Student: The target is a muconolactone isomerase domain-containing protein from Portibacter, possibly just one domain of it: MEDNRQYMVEFDVYYQIDGEFESKIPSQRDAISRLFAQGKLLSYSLSKERTKLWGVFLVSSESELIQLIEKLPLTRFMDYDYNELLFHNGLSLIPTMSLN

The starting design is a 94-residue minibinder: GSKEFKFKIRLPEKEKNGKTAKILKILGEVLQSMAPNVDEFESEEEKEKMFEKILKKALKVLKEKGINLSEKEREEVKEKLATLFRSFIAAAEI

Predicted complex (target, then binder):
Amino acid sequence: MEDNRQYMVEFDVYYQIDGEFESKIPSQRDAISRLFAQGKLLSYSLSKERTKLWGVFLVSSESELIQLIEKLPLTRFMDYDYNELLFHNGLSLIPTMSLN
Amino acid sequence: GSKEFKFKIRLPEKEKNGKTAKILKILGEVLQSMAPNVDEFESEEEKEKMFEKILKKALKVLKEKGINLSEKEREEVKEKLATLFRSFIAAAEI
């Protein structure tokens, strides 16, 4: 299936008093890196107060979106909602100049 | 609209309405009020100084609200706040 559906996902982060959140951060970073490498994640942002996390996902279906979110190690400490996007534009840092 | 509290801590169900719940809400409020300054400190010594400021403020607010702590409870507050502080700092790496 082609990946042509974009979703903005908003997570609300809940901190724990037992340290389990902190212990899963390395596996979360690994999972996020894999999503970027697969082209499934286009952006990933954390609010300054570290209570809101946003991701723009590129997937083939809503079902795939949910599967990817639920596989993230830290989702169990979060509530989330999502909206399908009409478009998502970002700043390109890759030079477009041709050297013919 | 009105916003209650941005820094979120998940409480065990048995503690939602007790003294511990009141303490944790105050710890979260104090941590959030001082959190914007955490990114200005990059050494372990500076982070420890910031934690001590946060702890001192939290204990002061607890006393002002009439919440008296035993010596044991004071150590528990320090440990809980330290966990929240570490998690807040570490969250920058998610």

What does the site look like?

Tutor: It includes the target's loops at Tyr14 to Gly19 and Lys48 to Thr51, helical residues such as Phe21, Glu22, Ile25 and Arg29, and strand residues Tyr44, Leu46 and Leu53. All structures and outcomes here are computed, with no experiment behind them.

Student: With I94E in the binder, is binding tightened or loosened?

Tutor: Greatly loosened, by the prediction. The binder's terminal Ile94 nestles against the target's Ile25, Leu46, Leu53 and Leu74, and its backbone hydrogen-bonds to Tyr44. Glutamate yields no reliable pose, probably because burying a charge among hydrocarbons is costly.

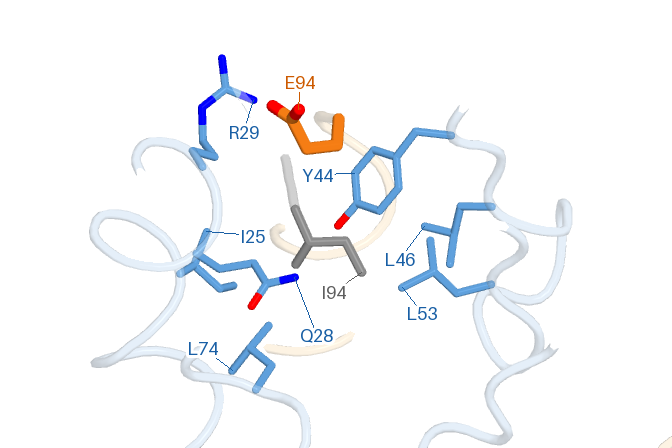
I94E on the earlier pose near target Ile25, Leu46, Leu53 and Leu74, with the old side chain gray, the new one orange and target residues blue. The close-ups each come from a single predicted structure, whose polar contacts are dashed; the description keeps to bonds found in a majority of the models.

Student: Is the E93L version a better binder than the running best?

Tutor: No, they're predicted to be on par. Both residues hydrogen-bond to the target's Arg29 through the backbone, which needs no particular side chain.

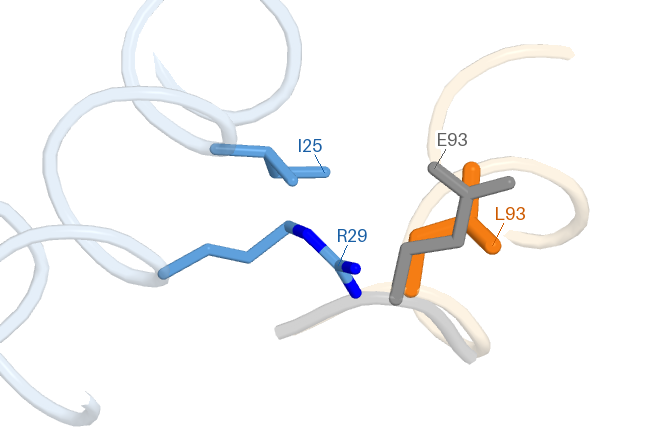
E93L near target Ile25 and Arg29.

Student: Does L84R make the association less stable?

Tutor: Yes, far less stable in the model. Leu84, in the binder's third helix, rests against the target's Ile17. With arginine, no convincing complex emerges, suggesting a long, charged side chain cannot replace that hydrophobic contact.

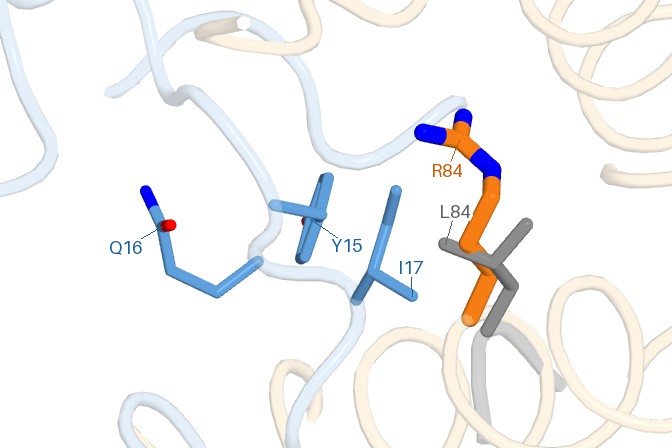
L84R beside target Tyr15, Gln16 and Ile17.

Student: Would the P36I variant outcompete the running best?

Tutor: Yes, it is expected to. Pro36, in a binder loop, has no consistent contact. Isoleucine lies against the target's Lys48 and Glu49 and makes a backbone hydrogen bond to Arg50. Binder Gln32, Asn37 and Val38 gain hydrogen bonds to that same loop, while Asp39 loses its salt bridges and Ile89 its bond to Arg50. Removing proline's ring may let the backbone fit better. P36I joins the running best.

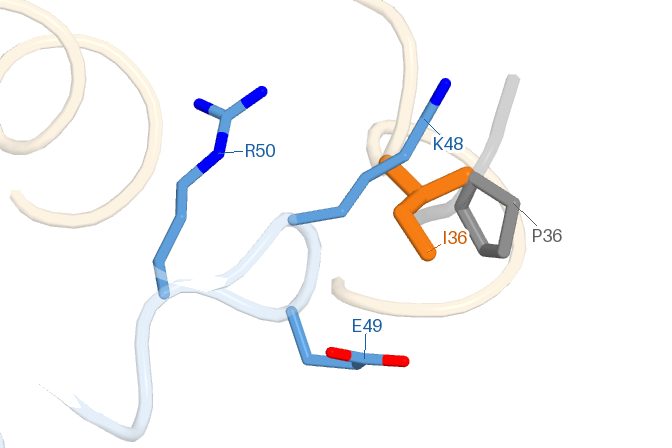
P36I alongside target Lys48, Glu49 and Arg50.

Student: What happens to affinity with R10I?

Tutor: Predicted affinity holds steady. The binder loses a salt bridge to the target's Asp79 and gains contact with Gln16, keeping its packing on Tyr14 and backbone pairing with Tyr15. The charge seems dispensable.

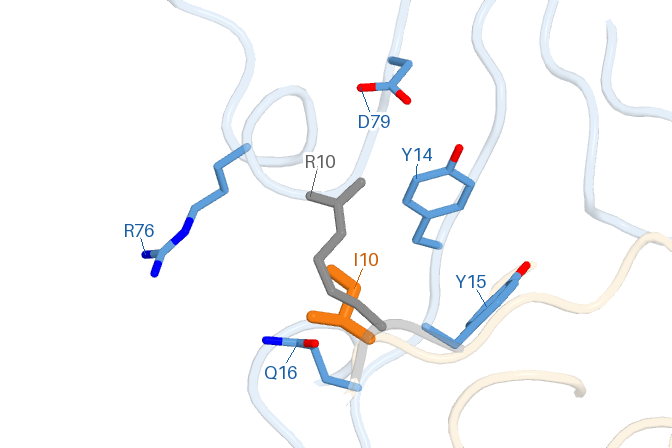
R10I among target Tyr14, Tyr15, Gln16 and Asp79.

Student: Does I9V disrupt the association?

Tutor: No, the modelled association is unaffected. Either residue only grazes the target's Tyr15 and Ile17, so one carbon fewer apparently costs little.

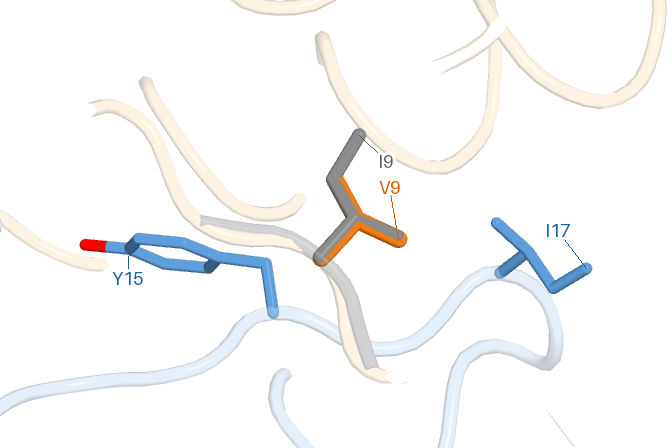
I9V near target Tyr15 and Ile17.

Student: Does A91D tighten or loosen binding?

Tutor: It loosens predicted binding sharply. Ala91, in the binder's third helix, tucks against the target's Tyr15, Phe21 and Arg50. Aspartate leaves no dependable pose. Even with arginine nearby, this aromatic niche seems too snug and nonpolar for it.

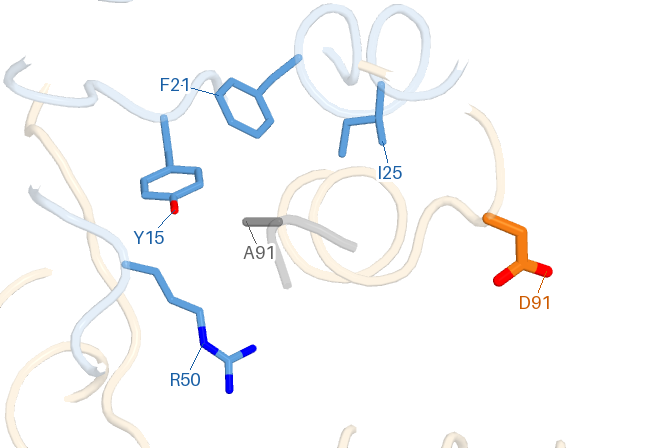
A91D on the earlier pose, by target Tyr15, Phe21 and Arg50.

Student: Is the E93H version a better binder than the running best?

Tutor: Yes, it's predicted to be far better. Histidine keeps the backbone bond to the target's Arg29 but loses glutamate's packing there. Elsewhere, binder Phe5 gains contact with target Ser47, and binder Ala35 a backbone bond to Arg50. The local contacts don't explain so large a gain, nor does removing the charge, since leucine did that too. E93H is carried forward.

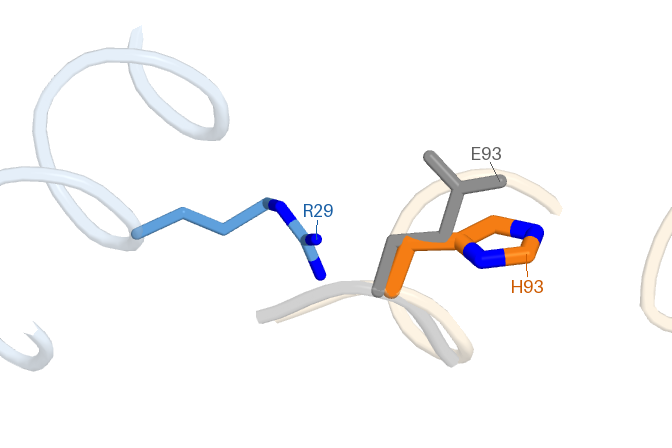
E93H next to target Arg29.

Student: Does K8W make the association less stable?

Tutor: Yes, the computed association is less stable. Tryptophan preserves lysine's packing on the target's Tyr14 and backbone pairing with Tyr15, but binder Phe5 loses its contacts with Ser47, Glu49 and Thr51. The bulky ring may shift this end of the binder.

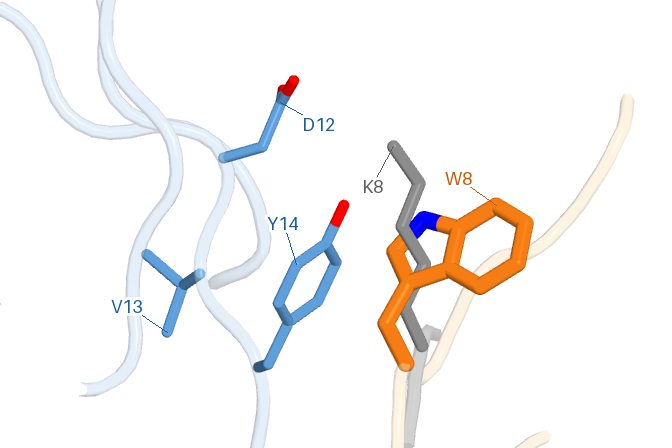
K8W near target Asp12, Val13 and Tyr14.

Student: Would the L84A variant outcompete the running best?

Tutor: No, it is expected to lose by a wide margin. Leucine packs on the target's Ile17, whereas alanine only brushes Tyr15 to Ile17. Binder Phe5 also loses contacts, though Lys8 gains some, including a salt bridge to target Asp12. Together with arginine, this suggests the position needs both hydrophobicity and reach.

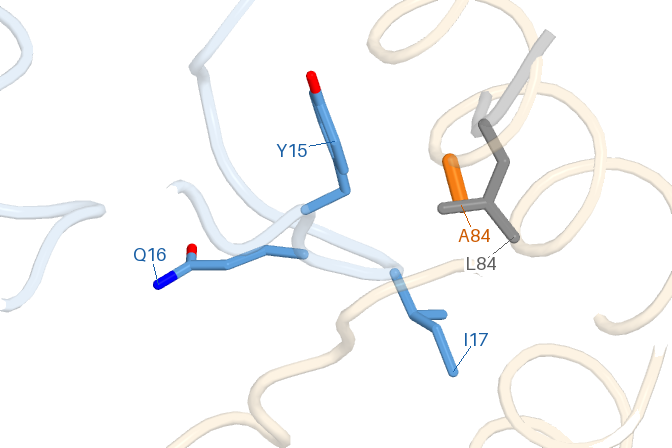
L84A beside target Tyr15, Gln16 and Ile17.

Student: What happens to affinity with A91W?

Tutor: Predicted affinity falls. Beyond alanine's contacts with the target's Tyr15 and Phe21, tryptophan reaches Leu46, Arg50, Leu74 and Met78 and hydrogen-bonds to Tyr15. But binder Ile94 loses its bond to Tyr44 and its contact with Leu74. The ring probably crowds that neighbor, so this spot seems to suit something small as well as nonpolar.

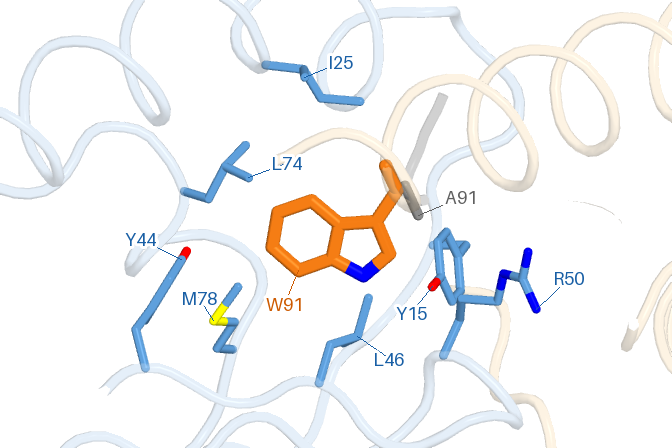
A91W among target Tyr15, Leu46, Arg50, Leu74 and Met78.

Student: Does F5Y disrupt the association?

Tutor: No, it is unaffected in the prediction. Both rings lie against the target's Ser47, Glu49, Lys52 and Trp54, with a backbone bond to Thr51. The hydroxyl adds no evident contact.

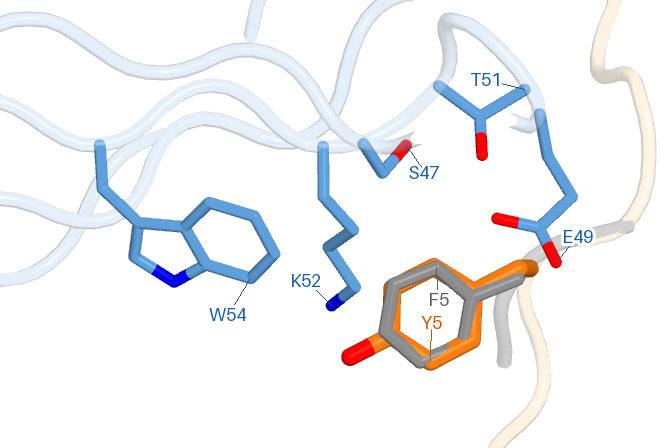
F5Y by target Ser47, Glu49, Thr51, Lys52 and Trp54.

Student: With F7L, is binding tightened or loosened?

Tutor: Tightened, going by the model. Leucine sits on the target's Tyr15 as phenylalanine does, and binder Ile9 now packs there too, though binder Gln32 loses some contact with Glu49. The smaller side chain may let the loop settle closer. F7L joins the running best.

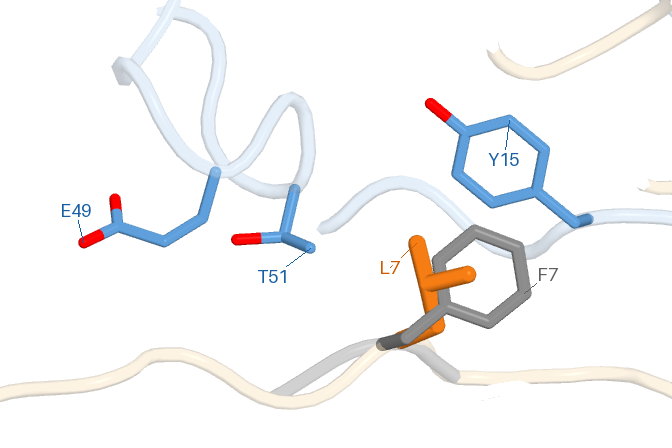
F7L near target Tyr15, Glu49 and Thr51.

Student: Is the D39E version a better binder than the running best?

Tutor: No, their predicted binding is comparable. The binder's salt bridges here vanished with P36I, and either acid only skims the target's Arg50.

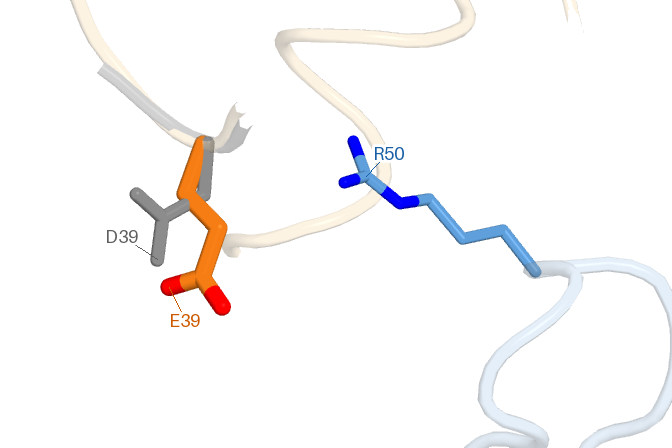
D39E near target Arg50.

Student: Does A35G make the association less stable?

Tutor: Yes, much less stable, as computed. Ala35, in the binder's first helix, only grazes the target's Arg50, and glycine makes no lasting contact. However, binder Gln32 loses its bond to Glu49, and binder Ile36 its packing on Lys48 and Glu49. Glycine's flexibility probably unsettles the helix that positions them.

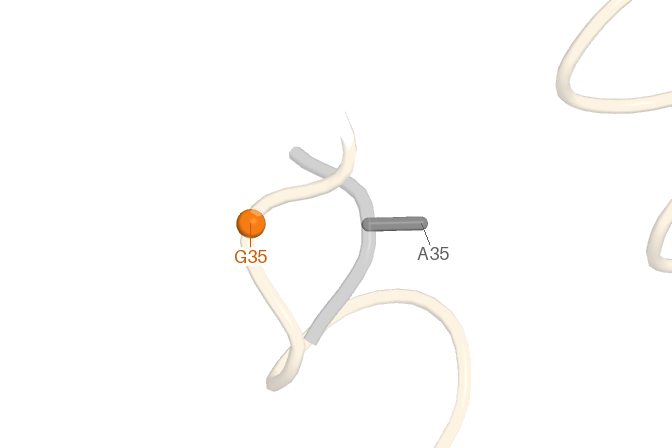
A35G, with no target residue close enough to draw.

Student: Would the E15D variant outcompete the running best?

Tutor: Plausibly not; the predictions have them evenly matched. The binder's Glu15 hardly reaches the target's Ile17, so little is lost when the shorter aspartate falls out of contact.

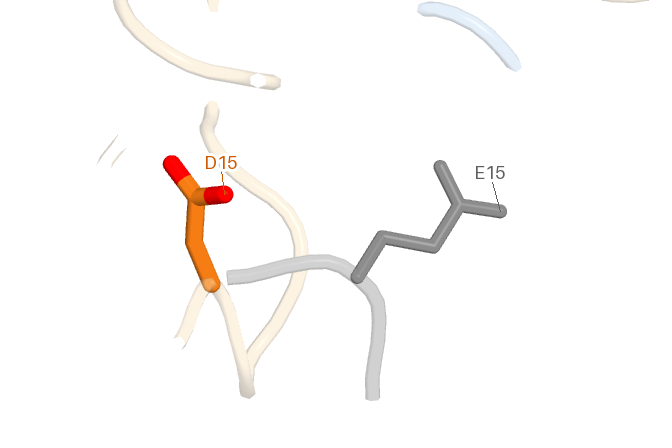
E15D, with the old binder laid onto the new pose and no target residue close enough to draw.

Student: What happens to affinity with L11P?

Tutor: Expected affinity holds steady. Proline gives up leucine's glancing contact with the target's Ile17, and binder Leu24 also leaves Ile17. Both contacts seem peripheral.

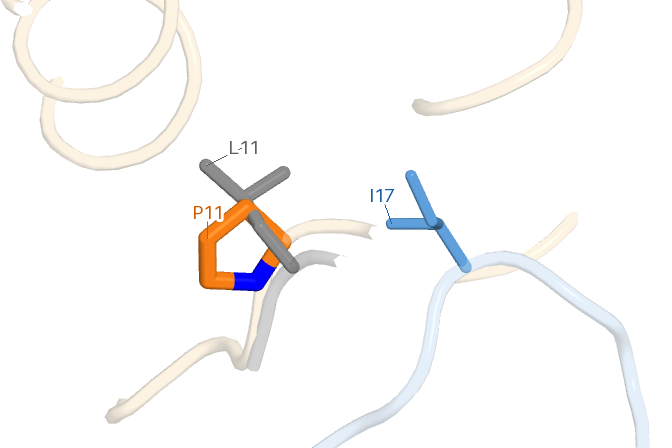
L11P near target Ile17.

Student: Which design comes out best overall?

Tutor: The one with F7L+P36I+E93H, predicted to bind far better than the start, with a confidently modelled interface: GSKEFKLKIRLPEKEKNGKTAKILKILGEVLQSMAINVDEFESEEEKEKMFEKILKKALKVLKEKGINLSEKEREEVKEKLATLFRSFIAAAHI

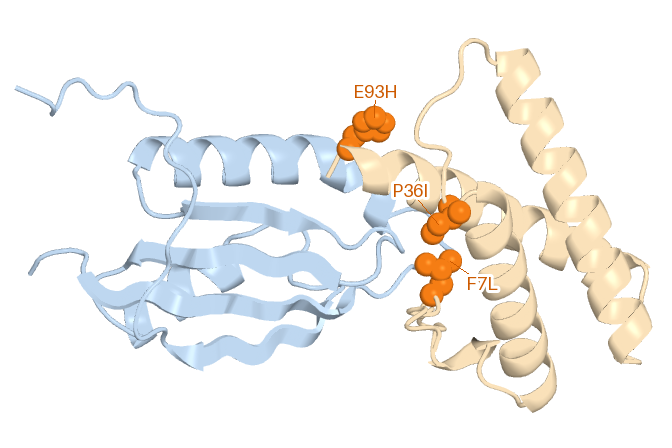
The final complex, with the target pale blue, the binder pale orange and side chains that differ from the start as orange spheres.

Student: So what does this target want from a binder?

Tutor: The predictions favor well-fitted hydrophobic side chains on the binder: Ile94 in the target's Leu46, Leu53 and Leu74 patch, Leu84 near Ile17, a small Ala91 against Tyr15, and leucine over phenylalanine at position 7. They favor Ile36 along the target's Lys48 to Arg50 loop, supported by Ala35, and histidine at 93, for unclear reasons. Backbone pairing of binder positions 8 and 10 with target Tyr15 persists, while the salt bridges from binder positions 10 and 39 appear expendable.

They disfavor charge at binder positions 84, 91 and 94, shrinking Leu84, tryptophan at 8 or 91, and glycine at 35. Extra contacts seem not to help when they displace existing ones.